Exploring a minibinder for a phage tail assembly chaperone protein

The target is a phage tail assembly chaperone protein.

Target sequence: MTKFESGLGNDNEVSDELYLVRMRYWRDTELARTDWTQVADAPVDQVAWATYRQALRDLPASNSDPRKIELPIAP

Starting binder sequence: QSEEELRRLLKKALKIILDLEERAERRIKREKRRKDPRKARLFEEILRYLRIYRKQVYRMLRSRNASKFVRRIENIIFDLKFFRKIILN

The predicted pose of the binder on its target:
């Protein structure tokens, strides 16, 4: 399954706190990128996209070890 | 992107890096006064990345061919936006 990668170089050298704040930043940009799927009459499976977006919101709490968090798969 | 535009981006990035270093230093002092060592260590770590990026930007500005560093420049700019959001919050 796909794990989050921080993009700050060697993730083993990135602290847990920085790794998590970087993941939250990515999560927020991904929510922004997919906002259009929730506009009325968007030509997509809106339930599937809403499920994905809820999984994104739940990501920080999905595992106590941020490096073990698995990314949801977008529709 | 032209060489002139890339050099302008590098100069702008340098100014942003220097400002963010100063803000990170103030943030570290504030978090230590608030007795929040976890946040202080976070901003100390960010400050280390900023100092590395500053040295890289200086090296690229001394180069006569900024175009060979386009991807690195883009990555630095992306990371500076991220660091700015965290430091200012």
């Amino acid at each position: 399954m796909t794990k989050f990668e921080s993009g700050l170089g060697n993730d083993n050298e990135v602290s847990d706190e920085l790794y998590l704040v970087r993941m939250r930043y990515w999560r927020d940009t991904e929510l922004a990128r997919t906002d259009w799927t929730q506009v009325a009459d968007a030509p997509v499976d809106q339930v599937a996209w809403a499920t994905y977006r809820q999984a994104l919101r739940d990501l920080p709490a999905s595992n106590s070890d941020p490096r073990k968090i698995e990314l949801p798969i977008a529709p | 992107q032209s060489e002139e535009e890339l050099r302008r981006l590098l100069k702008k990035a340098l100014k942003i890096i220097l400002d963010l270093e100063e803000r990170a230093e103030r943030r570290i002092k504030r978090e230590k006064r608030r007795k929040d060592p976890r946040k202080a260590r976070l901003f100390e770590e960010i400050l280390r990345y900023l100092r590395i990026y500053r040295k890289q930007v200086y090296r690229m500005l001394r180069s006569r061919n900024a175009s060979k560093f386009v991807r690195r420049i883009e990555n630095i700019i992306f990371d500076l936006k991220f660091f700015r959001k965290i430091i200012l919050n």

All structures and binding outcomes here are computed predictions, not measurements.

1. Q: Would p.Ile46Phe with p.Phe82Tyr make the binder stronger or weaker? A: Far weaker, the prediction suggests. Binder Ile46 originally rests against target Leu18, and Phe82 against target Leu18, Val21, Arg22 and Tyr25. The mutant cannot be placed reliably. Extra bulk or a hydroxyl may suit this largely nonpolar patch poorly, but neither mutation can be blamed alone.

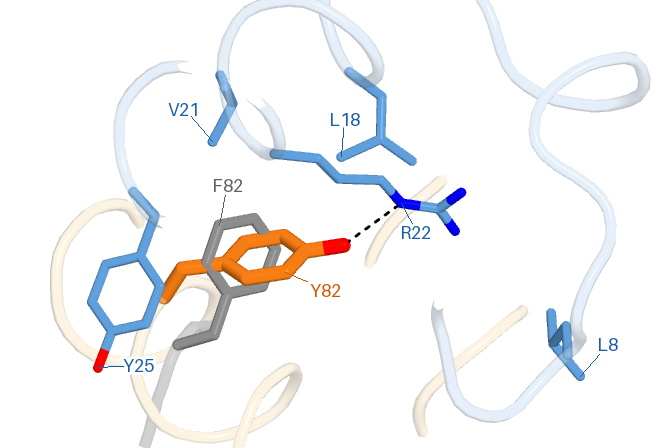
Binder p.Phe82Tyr, with the old side chain gray, the new one orange, and target Leu8, Leu18, Val21, Arg22 and Tyr25 blue. Each close-up shows one of several predicted models, with close polar atoms joined by dashes; the description keeps to bonds found in a majority of the models.

2. Q: Should I worry that p.Leu42Ile with p.Glu45Ile might wreck binding? A: Yes, binding is predicted to worsen sharply. Both original residues meet target Leu18 from the binder's second helix, and Glu45 also hydrogen-bonds to target Ser15. Isoleucine's side chain cannot make such bonds, which may help explain why no dependable complex emerges.

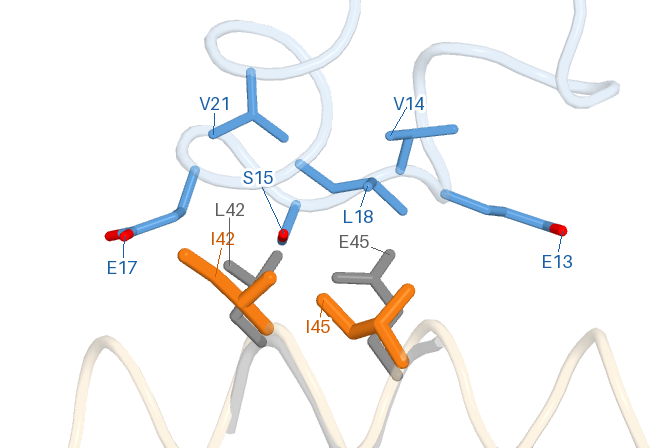
Binder p.Leu42Ile and p.Glu45Ile, overlaid on the earlier pose near target Ser15, Glu17 and Leu18.

3. Q: Is the mutant with p.Arg38Asn and p.Lys81His expected to keep, gain or lose binding? A: Likely to keep it. Binder Asn38 gives up arginine's salt bridge to target Glu17, while position 81 only grazes target Tyr25 either way. The bridge appears dispensable, but neither mutation is adopted.

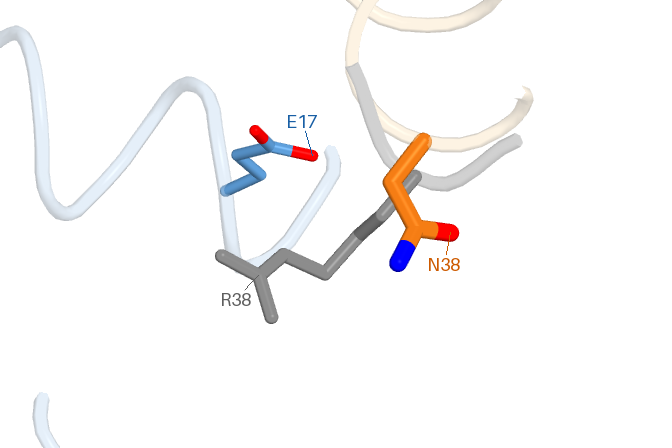
Binder p.Arg38Asn beside target Glu17.

4. Q: Is the interaction likely to be reinforced by p.Ile46Leu with p.Phe78Trp? A: No, it is predicted to be undermined. Binder Leu46 still meets target Leu18, while the larger ring at 78 shifts from target Arg22 and Tyr25 to Tyr25 and Trp26. These contacts do not reveal which mutation hurts.

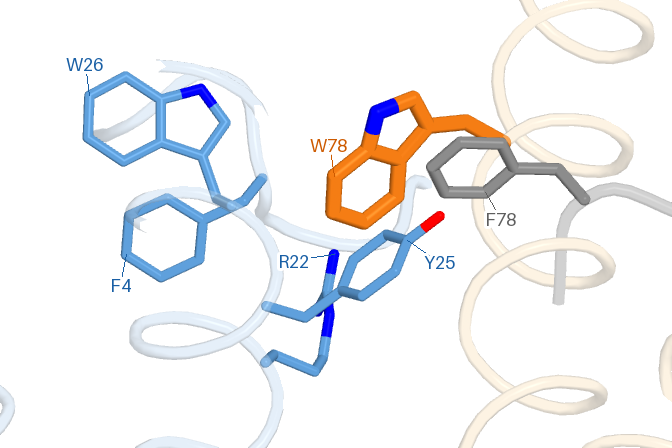
Binder p.Phe78Trp with target Phe4, Arg22, Tyr25 and Trp26.

5. Q: Would p.Leu42Asp give a stronger or a weaker candidate? A: Weaker, by prediction. Binder Leu42 lies against target Leu18, and with aspartate the binding arrangement becomes uncertain. A short, charged side chain is probably a poor partner for that greasy surface.

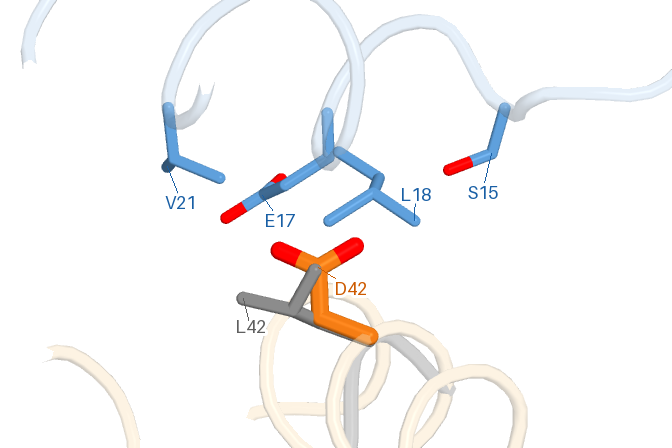
Binder p.Leu42Asp, overlaid on the earlier pose near target Glu17, Leu18 and Val21.

6. Q: Is there reason to fear p.Phe83Thr? A: Yes, binding is predicted to worsen. Binder Phe83, on the third helix, has no consistent target contact, yet the mutant finds no reliable placement. Contacts do not explain this; perhaps the ring supports the binder's fold.

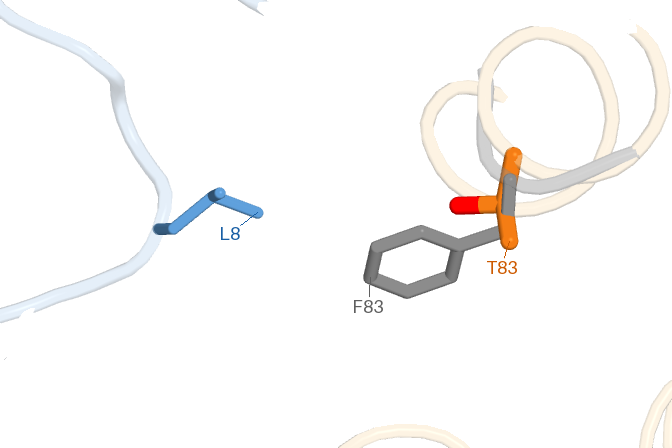
Binder p.Phe83Thr, overlaid on the earlier pose near target Leu8.

7. Q: Should we expect p.Leu42Lys to keep, gain or lose binding? A: A loss is expected. Binder position 42 lets go of target Leu18, and binder Arg38 stops packing against target Glu17. With either charge faring poorly, position 42 seems to prefer a hydrophobic side chain.

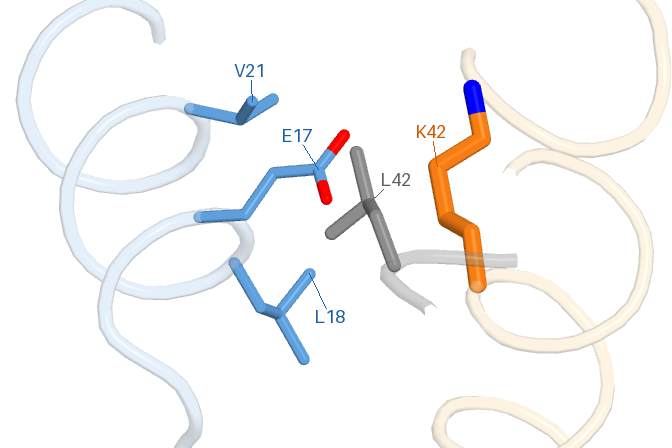
Binder p.Leu42Lys with target Glu17, Leu18 and Val21.

8. Q: Might p.Arg38Phe with p.Phe82Tyr reinforce the interaction? A: No, the modelled interaction is badly undermined, with no trustworthy arrangement. The binder loses the charge that pairs with target Glu17 and adds a hydroxyl to the ring facing target Leu18 and Val21. Binder Tyr82 has now accompanied two large losses, making it a suspect, though neither mutant isolates it.

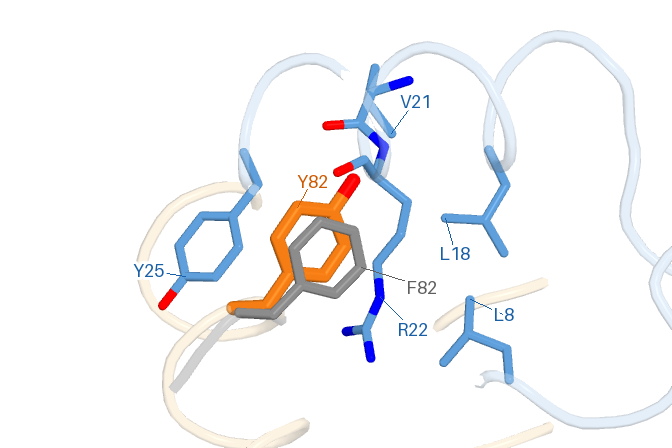
Binder p.Phe82Tyr, overlaid on the earlier pose near target Leu18, Val21, Arg22 and Tyr25.

9. Q: Would p.Glu21Ile with p.Tyr49Phe bind more strongly or more weakly? A: More strongly, the prediction suggests. Without its hydroxyl, the binder's ring at 49 keeps target Leu8 and Leu18 and adds Val14, plausibly a better nonpolar match. Binder position 21, on the first helix, has no lasting target contact either way but could contribute indirectly. Both mutations enter the working design.

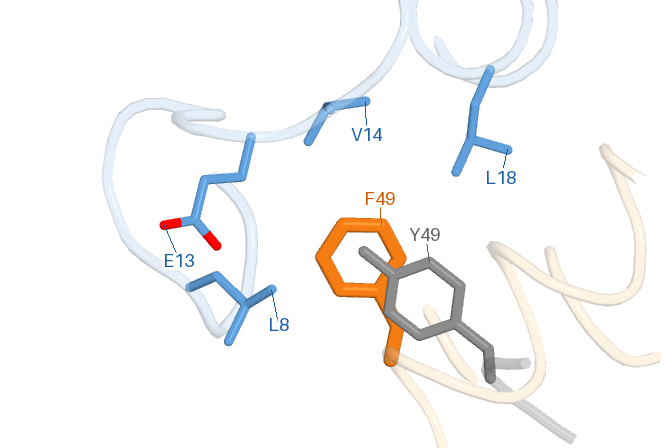
Binder p.Tyr49Phe with target Leu8, Val14 and Leu18.

10. Q: Should I be concerned about p.Tyr53Gln? A: Yes, predicted binding declines. Binder Tyr53 hydrogen-bonds to the backbone of target Gly7 and leans on target Leu8. Glutamine maintains neither contact, perhaps because it lacks the ring's reach and broad surface.

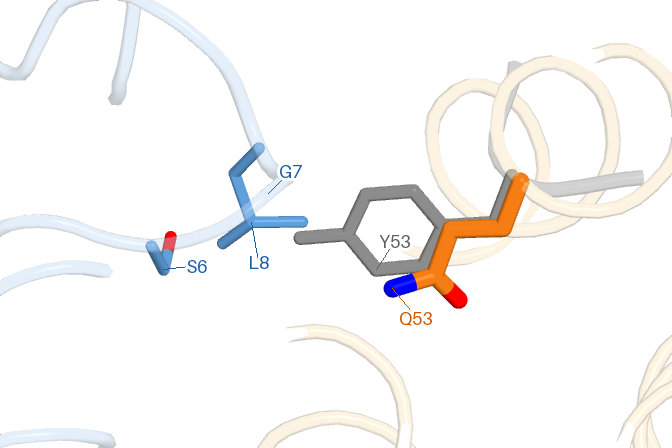
Binder p.Tyr53Gln with target Ser6, Gly7 and Leu8.

11. Q: Does p.Arg38His keep, gain or lose binding? A: It is expected to keep it. Like arginine, binder His38 lies against target Glu17, and it also forms a hydrogen bond there. One polar partner seems as serviceable as the other, and Arg38 stays.

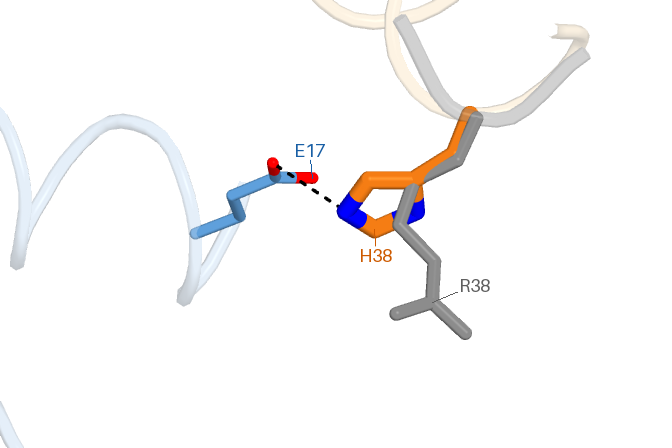
Binder p.Arg38His beside target Glu17.

12. Q: Is p.Asp79Asn likely to reinforce the interaction? A: Yes, reinforcement is predicted. Binder position 79 trades a salt bridge with target Arg22 for a hydrogen bond to the target's Gly7 backbone and packing against its Leu8. Binder Tyr53 and Asn75 gain hydrogen bonds to the backbone of target Leu8 and Gly7, respectively. Binder Phe82 also reaches target Leu8, while Phe78 leaves target Trp26. A neutral amide can donate a hydrogen bond where aspartate cannot, which may settle this target loop. The working design takes Asn79.

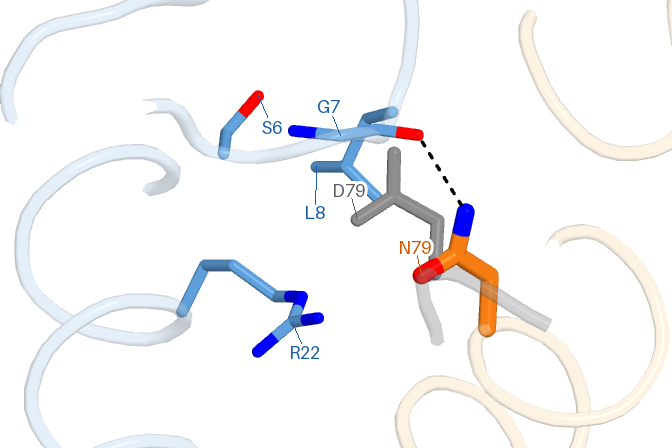
Binder p.Asp79Asn with target Gly7, Leu8 and Arg22.

13. Q: Would p.Arg23Leu make a stronger or a weaker candidate? A: Neither; it is predicted to be equivalent. Neither side chain steadily engages the target from the binder's first helix, and the working design retains Arg23.

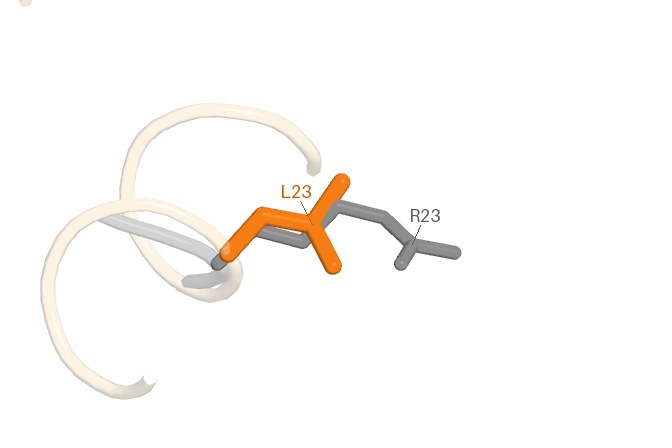
Binder p.Arg23Leu, with no target residue near enough to draw.

14. Q: Should I worry about combining p.Arg38Lys and p.Glu45Gln? A: Yes, computed binding worsens. Binder Lys38 only brushes target Glu17, losing the salt bridge. Binder Gln45 keeps glutamate's contacts with target Ser15 and Leu18, adding packing against target Val14 and a hydrogen bond to the target's Glu13 backbone. Since the bridge seemed dispensable earlier, the contacts leave this loss unexplained.

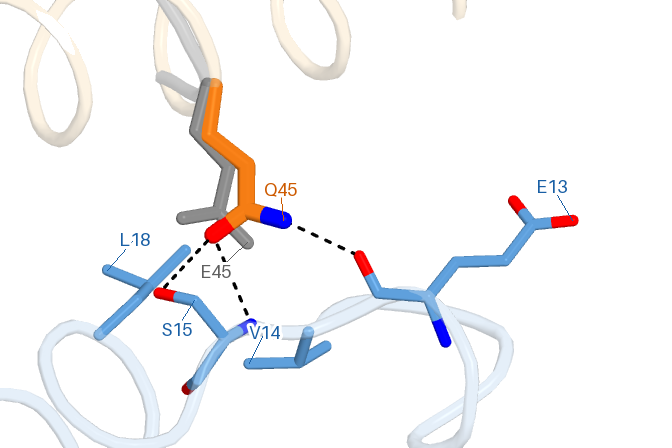
Binder p.Glu45Gln with target Glu13, Val14, Ser15 and Leu18.

15. Q: Would p.Phe78Leu keep, gain or lose binding? A: A gain is predicted. Binder Phe78 rests against target Arg22, whereas the smaller leucine scarcely reaches it. Reduced contact does not explain the gain, though less bulk might let the third helix seat better. Leu78 joins the working design.

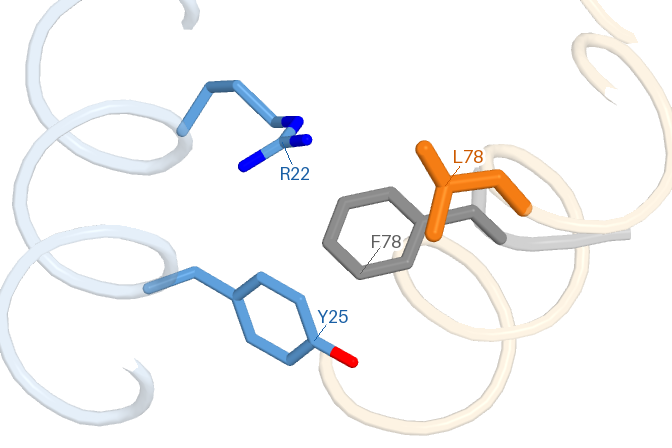
Binder p.Phe78Leu with target Arg22 and Tyr25.

16. Q: Is the interaction reinforced by p.Lys81Arg? A: No, the modelled interaction stays about the same. Both binder side chains are positive and merely skim target Tyr25. The working design keeps Lys81.

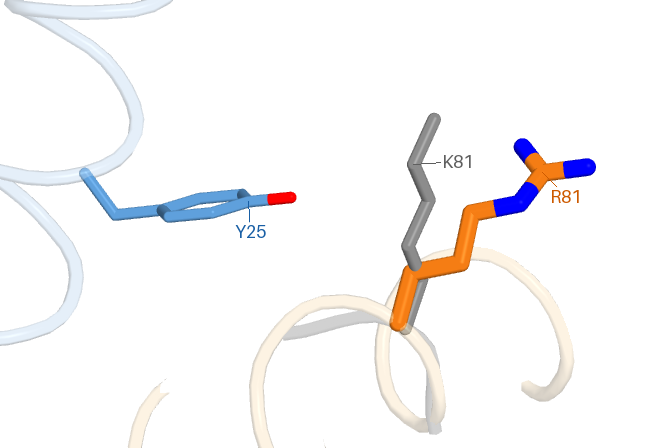
Binder p.Lys81Arg beside target Tyr25.

17. Q: Would the p.Glu45Phe mutant be stronger or weaker? A: Much weaker, by prediction, and its placement is unresolved. Binder Glu45 hydrogen-bonds to target Ser15, including its backbone. A bulky phenyl ring cannot replace those bonds and may crowd the loop.

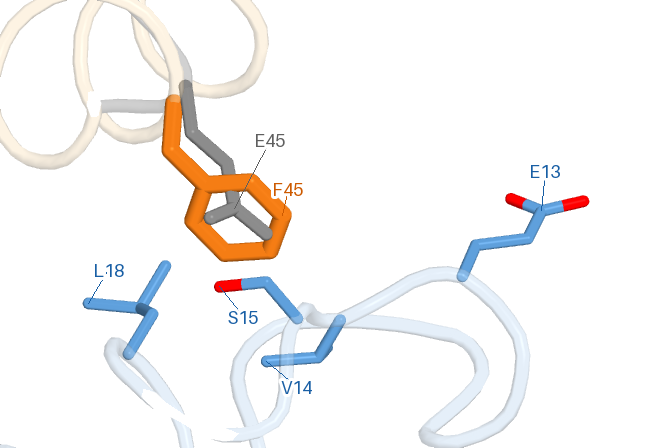
Binder p.Glu45Phe, overlaid on the earlier pose near target Val14, Ser15 and Leu18.

18. Q: Is p.Asn75Leu with p.Phe82Val cause for concern? A: Yes, predicted binding falls steeply. Binder Leu75 loses the hydrogen bond to the target's Gly7 backbone. Binder Val82 keeps target Arg22 and Tyr25 but loses Leu8, Leu18 and Val21. New contacts from binder Leu78 and Asn79 to target Arg22 apparently cannot compensate, and either mutation could be responsible.

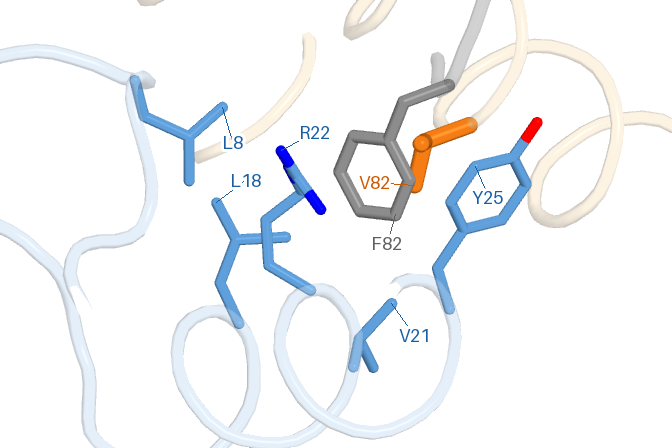
Binder p.Phe82Val with target Leu8, Leu18, Val21, Arg22 and Tyr25.

The best design overall carries p.Glu21Ile, p.Tyr49Phe, p.Phe78Leu and p.Asp79Asn. Its interface is confidently modelled, and it is predicted to bind far better than the starting binder.

Final binder sequence: QSEEELRRLLKKALKIILDLIERAERRIKREKRRKDPRKARLFEEILRFLRIYRKQVYRMLRSRNASKFVRRIENIILNLKFFRKIILN

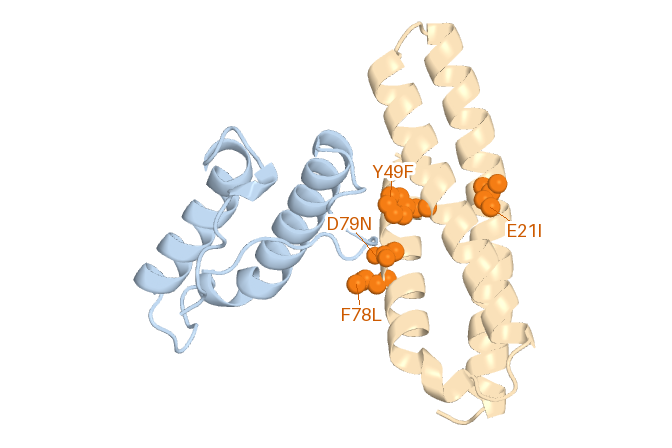
The final complex, with the target pale blue, the binder pale orange and side chains that differ from the start as orange spheres.

The predictions favor a binder whose second and third helices cover target Leu8, Val14, Leu18 and Val21 with nonpolar side chains. Binder Leu42, Ile46, Phe49 and Phe82 provide that surface, helped by Phe83 and Ile86. Around it, they favor hydrogen bonds to the target's loops: binder Glu45 to target Ser15, binder Tyr53 to the target's Leu8 backbone, and the neutral amides of binder Asn75 and Asn79 to the target's Gly7 backbone.

On the binder, leucine is preferred to phenylalanine at 78, while positions 38 and 81 tolerate some polar replacements. The predictions argue against charge at 42, hydrophobic replacements at 45, and exchanging the rings at 53 or 83 for smaller polar groups. They also favor keeping phenylalanine at 82, although that evidence comes only from paired mutations.